Researcher: The surface this nanobody covers on the sulfurtransferase TusA is mostly the face of a helix, with a neighboring strand at its edge.

The target sequence is: MRDFDLEIDARGLLCPLPVLRLRKRIADLAPGQVACLIADDPAAHVDVPHFCAEAGYTFEGSDDQDDGTAFFVRRG

The starting nanobody is: EVQLVESGGGLVQPGRSLTLSCAASGFTVSDNVMGWYRQAPGKQRELVAAIIGKLTWLADSVKGRFTISRDNAKNSIYLQMNSLRPEDTALYYCAAVLKTTNQVYWGQGTQVTVSS

The two are predicted to dock like this:
Amino acid sequence: MRDFDLEIDARGLLCPLPVLRLRKRIADLAPGQVACLIADDPAAHVDVPHFCAEAGYTFEGSDDQDDGTAFFVRRG
Amino acid sequence: EVQLVESGGGLVQPGRSLTLSCAASGFTVSDNVMGWYRQAPGKQRELVAAIIGKLTWLADSVKGRFTISRDNAKNSIYLQMNSLRPEDTALYYCAAVLKTTNQVYWGQGTQVTVSS
């Protein structure tokens, strides 16, 4: 598991809810800090990188796990 | 050089079909995350379909009418749009997320207009 500053659990949520939760929660981090969004909706694989590009954040990749995927986003 | 080139848009009557194509160069579509977005006038861009390895995803508003597919030999993805409705009118974009760099790439968009 990569290092992160905030874990956001979005398992069970369907598009667009995982990214909306990420948007809300990551706004409380300082620039340079990392959020870990855990989602099981396949759409997150497209939506999270798209959100990062639009918001000016850095998508740092993802790690698959038993119950979903952890997406790592650095606040810009 | 990464490029995505969409084609296949046009003006069609409600109930008709169109196939959108997105030809990719500079990377392999089967190794990466690919999707279709659309943006209607005055609205936010929305994800319509995605293909990731063997998995596909479709938005609820298009399930049963649209299909996403991939042709590895042509390094292309397609959006088959059946039973088109006026609310499907939008600029449709191909998108890629490259797994090696985490970068997002967009095509130029192709206009689909569904009108009587």
């Amino acid at each position: 598991m990569r290092d992160f500053d905030l874990e956001i659990d979005a398992r069970g949520l369907l598009c667009p809810l995982p990214v909306l939760r990420l948007r809300k929660r990551i706004a409380d981090l300082a620039p340079g800090q990392v959020a870990c969004l855990i989602a099981d909706d396949p759409a997150a694989h497209v939506d999270v990188p798209h959100f990062c590009a639009e918001a000016g954040y850095t998508f740092e990749g993802s790690d698959d796990q038993d119950d979903g995927t952890a997406f790592f986003v650095r606040r810009g | 050089e990464v490029q995505l080139v969409e084609s296949g848009g046009g003006l069609v009557q409600p109930g008709r079909s169109l196939t959108l194509s997105c030809a990719a160069s500079g990377f392999t579509v089967s190794d990466n995350v690919m999707g279709w977005y659309r943006q209607a006038p005055g609205k936010q861009r929305e994800l319509v379909a995605a293909i990731i390895g063997k998995l596909t995803w479709l938005a609820d508003s298009v399930k049963g009418r649209f299909t996403i597919s991939r042709d590895n030999a042509k390094n292309s993805i397609y959006l088959q749009m059946n039973s088109l409705r006026p609310e499907d009118t939008a600029l449709y974009y191909c998108a890629a997320v490259l797994k090696t760099t985490n970068q997002v790439y967009w095509g130029q968009g192709t206009q689909v207009t569904v009108s009587s």

How do they meet?

Modeller: Every structure and outcome here is calculated, and none is measured. Numbering runs sequentially along each chain, with no antibody scheme. The binder's V33 and I52 lie against target H45, its W57 against A43, and its V97 and V104 against P49. Framework residues Y37, L47 and W106 also cover the helix, while binder N102 reaches the strand.

Researcher: What do V33T in CDR1 and N102Y in CDR3 do?

Modeller: The pair is computed to be unfavorable, so the start remains the template, the best design so far. Originally V33 touches target H45, and N102 hydrogen-bonds to the backbone of target F59. The variant cannot be placed reliably, leaving its contacts unknown.

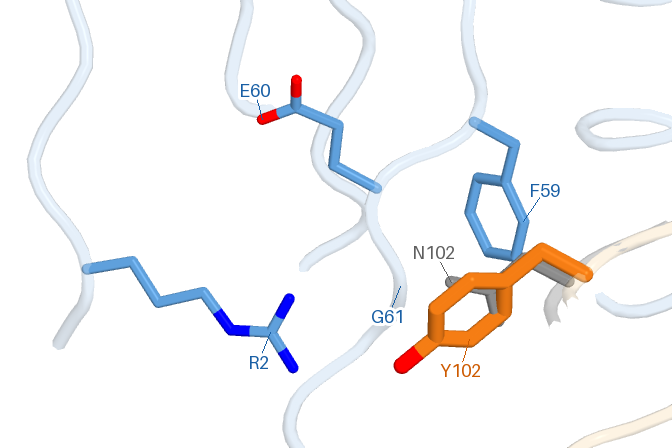
N102Y near target F59, E60 and G61, with the old side chain gray, the new one orange and target residues blue. Throughout, dashed lines are the polar contacts of just the one model drawn; the text counts only contacts that most of the models share.

Researcher: And I52V in CDR2 with V104F in CDR3?

Modeller: This design is computed to be strongly favorable and becomes the template. V52 still touches target H45. Where valine meets only target P49, F104 spreads across P49, H50 and A53, and framework R45 gains a hydrogen bond to H50. The ring plausibly covers the helix better, though either substitution may contribute.

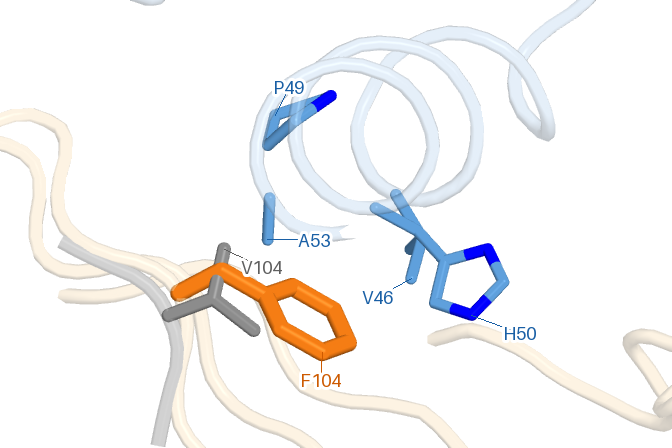
V104F beside target P49, H50 and A53.

Researcher: What about W57Y in CDR2 with N102Y?

Modeller: Together they are computed to be very unfavorable. Y57 keeps target C15 and A43 but loses tryptophan's contact with P42 and hydrogen bond to D41. Y102 covers more of the target strand, F59 through G61, so broader contact alone is no guarantee.

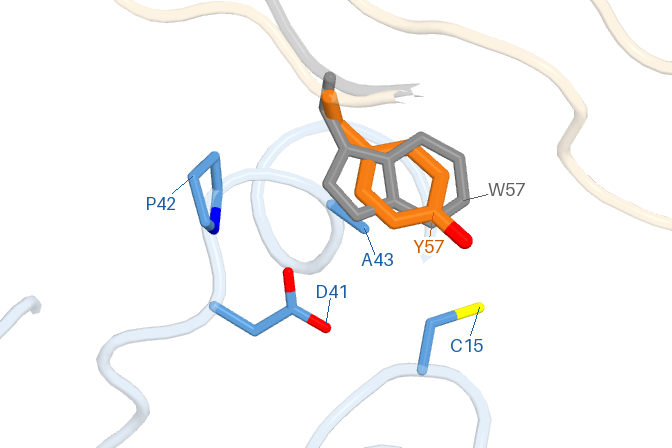
W57Y beside target C15, D41, P42 and A43.

Researcher: V33L with N102H?

Modeller: That is computed to be strongly unfavorable. The original residues rest on target H45 and F59, respectively, and no dependable complex emerges to show what their replacements do.

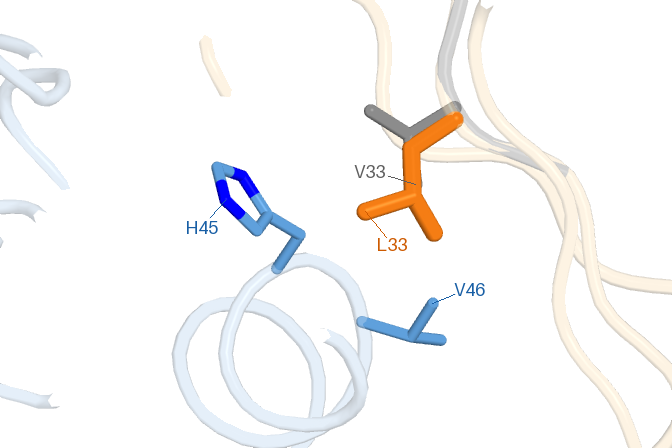
V33L, overlaid on the template's pose, near target H45 and V46.

Researcher: How do N102W and F104S fare?

Modeller: Their computed effect is highly unfavorable. The binding geometry is uncertain, but serine presumably cannot replace the ring covering target P49, H50 and A53.

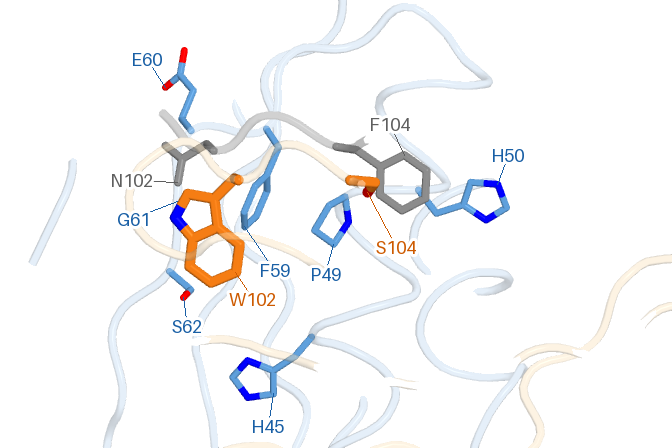
N102W and F104S near target P49, H50, F59 and E60.

Researcher: A50Y in CDR2 and V97F in CDR3?

Modeller: These are computed to be very unfavorable. A50 only grazes target V46, while V97 sits against target P49. Aromatic rings might crowd the helix, although no trustworthy placement confirms it.

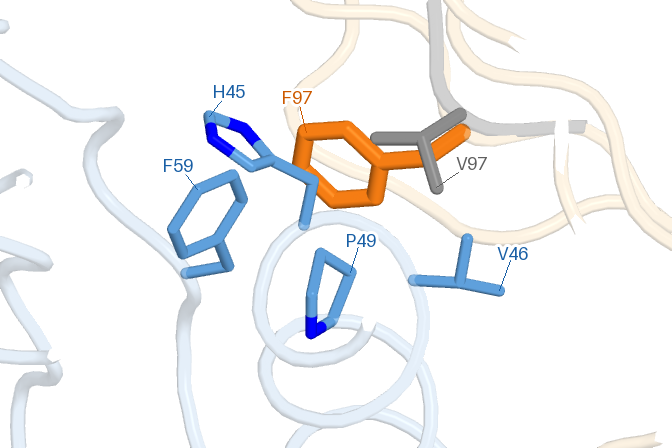
V97F, overlaid on the template's pose, near target H45, V46 and P49.

Researcher: What happens with V52R and F104V?

Modeller: The combination is computed to be strongly unfavorable, and its arrangement is unresolved. It puts a long, charged side chain at the position facing target H45 and removes the ring from target P49, H50 and A53. Either could hurt.

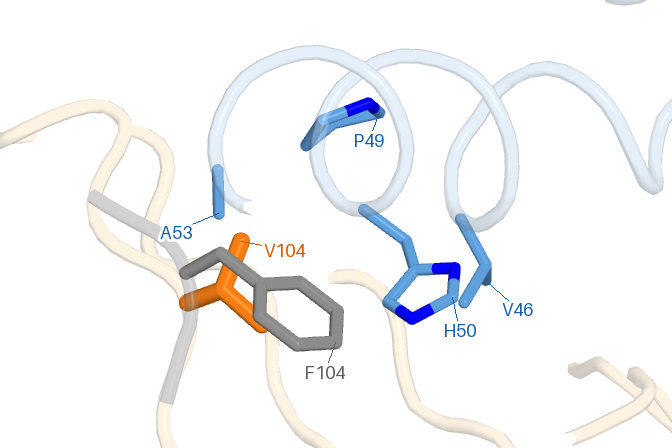
F104V beside target P49, H50 and A53.

Researcher: And A50Y with L55F, both in CDR2?

Modeller: This pair is computed to be highly unfavorable. Y50 meets target P42 and V46 and hydrogen-bonds to the P42 backbone, while F55, like leucine, only brushes P42. However, binder V33 and V52 lose target H45, and W57 loses target C15. The tyrosine may wedge its neighbors away.

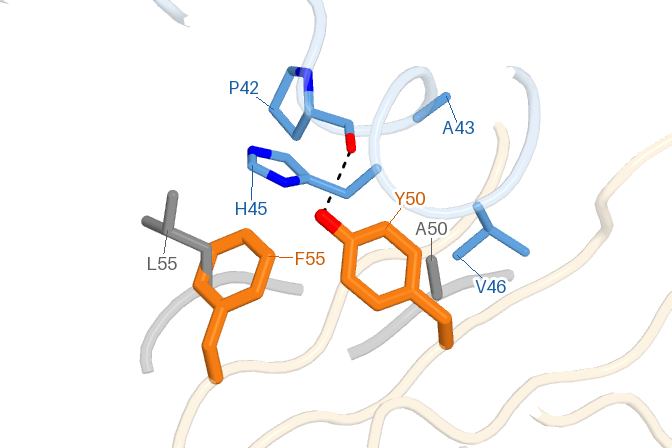
A50Y and L55F near target P42, A43, H45 and V46.

Researcher: L55I with F104R?

Modeller: The computed result is very unfavorable, with no credible docking. L55 has little contact with target P42 to lose, so I suspect the exchange of F104's ring for a charge beside target P49 and H50.

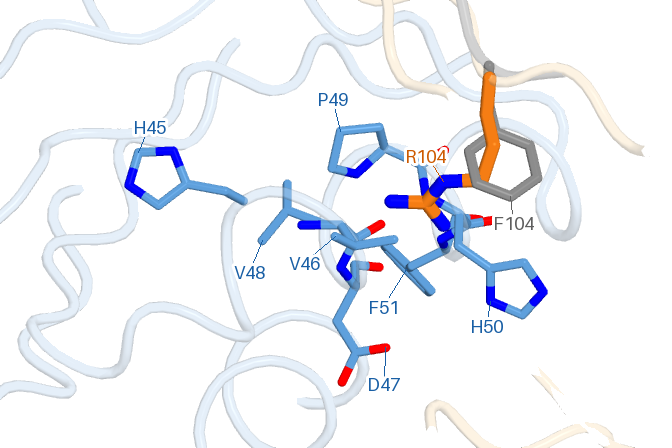
F104R, overlaid on the template's pose, near target V46, P49 and H50.

Researcher: What does N102M do alone?

Modeller: It is computed to be strongly unfavorable. Asparagine lies against target F59, and its short polar side chain may suit the strand better than methionine, whose contacts remain uncertain.

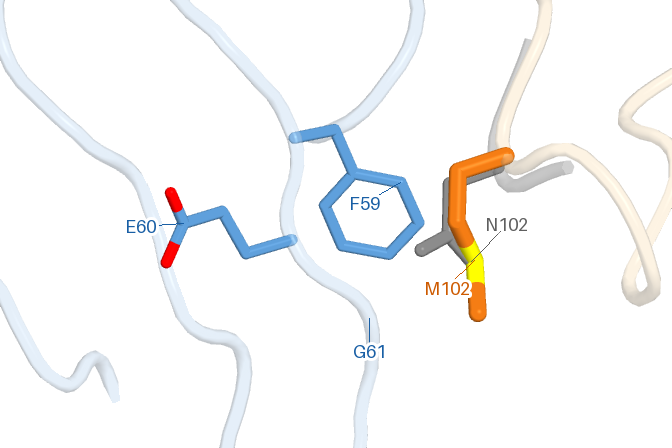
N102M beside target F59, E60 and G61.

Researcher: W57L together with F104N?

Modeller: They are computed to be highly unfavorable. The design gives up aromatic cover around target P42 and around target H50, a plausible cost, though it settles into no reliable orientation.

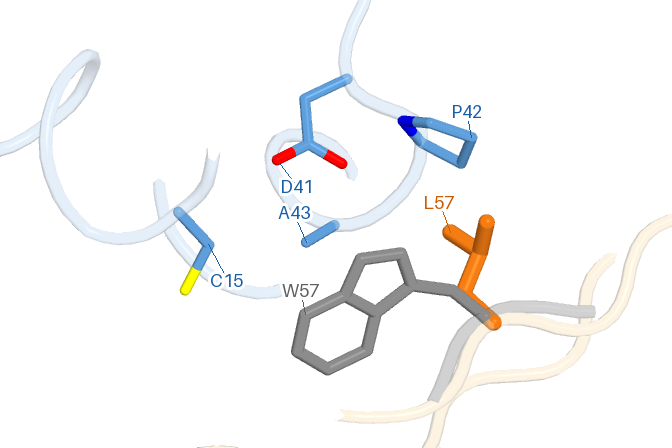
W57L, overlaid on the template's pose, near target C15, D41, P42 and A43.

Researcher: And V97Y by itself?

Modeller: This substitution is computed to be very unfavorable. Valine fits against target P49, where tyrosine may lack room, but the new complex is too uncertain to show that.

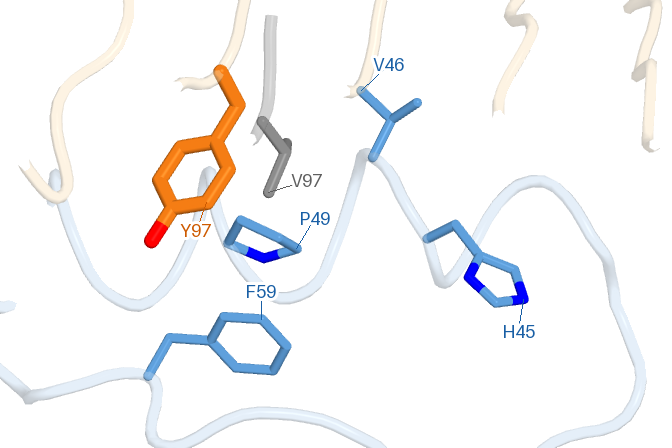
V97Y near target H45, V46, P49 and F59.

Researcher: How about L55I with W57S?

Modeller: The pair is computed to be favorable, and both enter the template. I55 now rests properly on target P42, while S57 only skims target D41 and A43, giving up tryptophan's hydrogen bond. Binder V33 and Y37 gain interactions with target V46, and R45 with target H50. Less bulk may let the binder settle better, but the substitutions' effects cannot be separated.

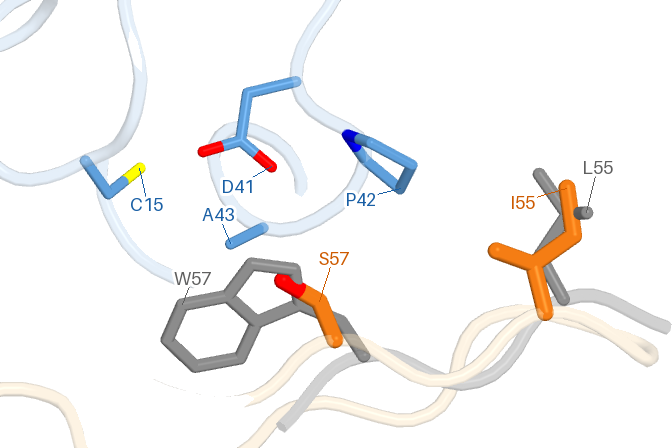
W57S and L55I near target C15, D41, P42 and A43.

Researcher: V52L with F104L?

Modeller: That design is computed to be strongly unfavorable. L52 retains target H45, but L104 holds only target H50, losing P49 and A53. Binder R45 also loses H50 and its salt bridge to target E54. A new hydrogen bond from binder S57 to D41 apparently cannot compensate.

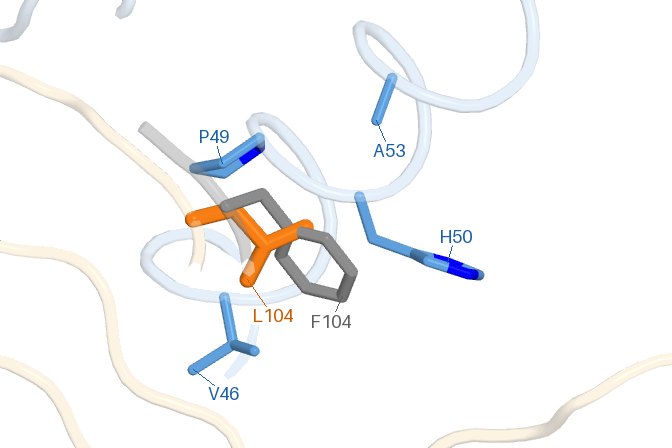
F104L beside target P49, H50 and A53.

Researcher: What about V52L with N102S?

Modeller: The outcome is computed to be very unfavorable. The template residues touch target H45 and F59, but without a believable new structure, contacts cannot explain the drop.

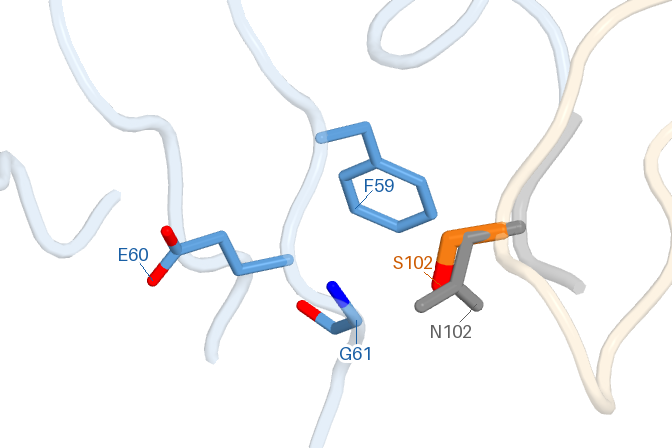
N102S beside target F59, E60 and G61.

Researcher: A95M and N102L, both in CDR3?

Modeller: They are computed to be highly unfavorable, with no clear binding position. A95 scarcely reaches target V46, and N102 adjoins target F59. Losing the amide may matter, as N102M suggests, but so may the bulk at 95.

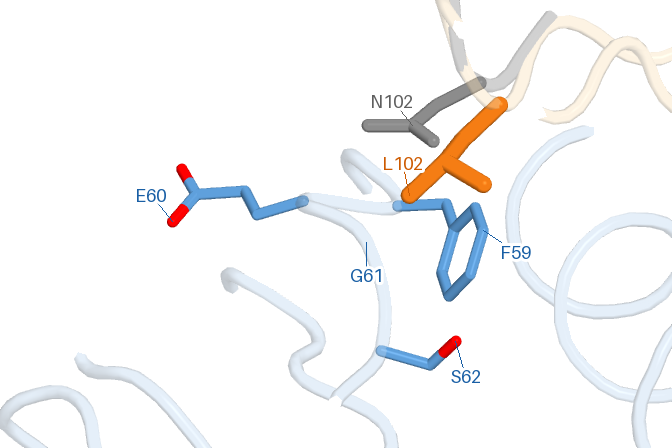
N102L, overlaid on the template's pose, near target F59, E60 and G61.

Researcher: What does V33P do?

Modeller: Proline is computed to be favorable and joins the template. It keeps target H45 but loses V46, and some framework contacts with target V46 and H50 disappear. The contacts do not explain the gain; proline might stiffen CDR1 in a useful shape.

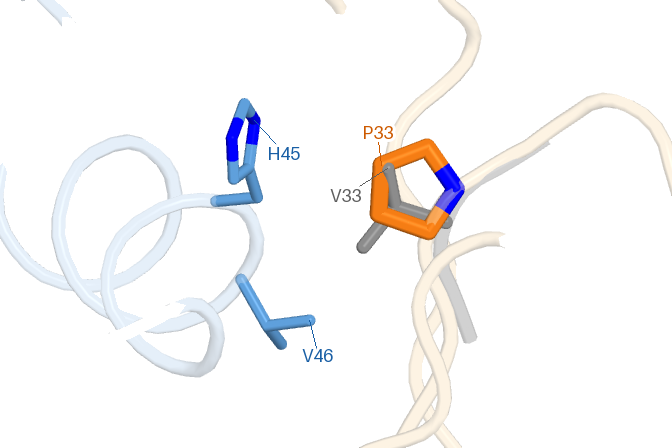
V33P beside target H45 and V46.

Researcher: And S57R with L58Y in CDR2?

Modeller: The pair is computed to be about neutral, so the template stays. R57 forms a salt bridge with target D41 and lies along P42 and A43, much more than serine offers, yet no net benefit follows. Neither residue at 58 contacts the target consistently.

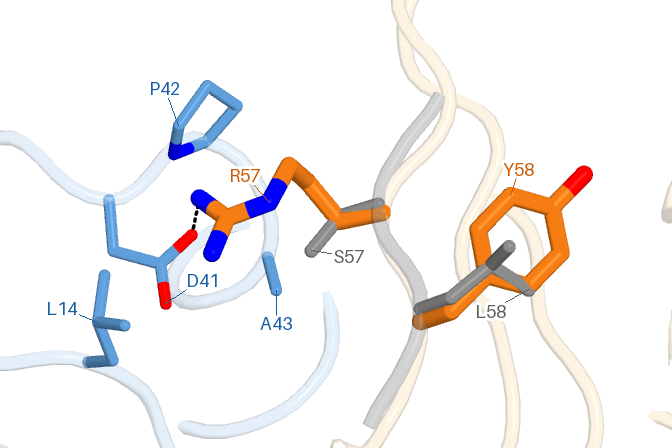
S57R and L58Y near target D41, P42 and A43.

Researcher: Which design ranks highest overall?

Modeller: The one carrying V33P, I52V, L55I, W57S and V104F. It is computed to be far more favorable than the start, with a confidently predicted interface.

Its sequence is: EVQLVESGGGLVQPGRSLTLSCAASGFTVSDNPMGWYRQAPGKQRELVAAIVGKITSLADSVKGRFTISRDNAKNSIYLQMNSLRPEDTALYYCAAVLKTTNQFYWGQGTQVTVSS

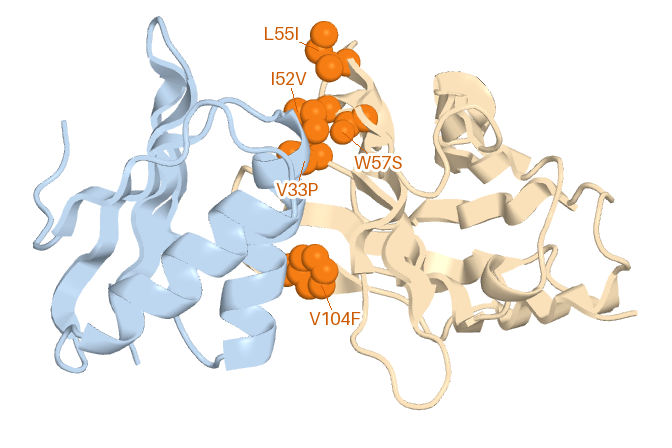
The whole final complex, with the target pale blue, the binder pale orange and side chains that differ from the start as orange spheres.

Researcher: So what does TusA want from a binder?

Modeller: The predictions favor phenylalanine at binder 104, spanning target P49, H50 and A53, beside a compact valine at 97. Framework Y37 hydrogen-bonds to target D47, and R45 engages target H50 and E54, though neither is varied here. Modest nonpolar side chains cover the rest of the helix: binder P33 and V52 on H45, A50 on A43, and I55 on P42. Asparagine is preferred at 102, against target F59, while 57 can be small alongside I55.

The predictions disfavor tyrosine at 97 and methionine at 102. They also argue against tyrosine at 50, longer side chains at 52 and the tested replacements for F104, although that evidence comes only from paired substitutions.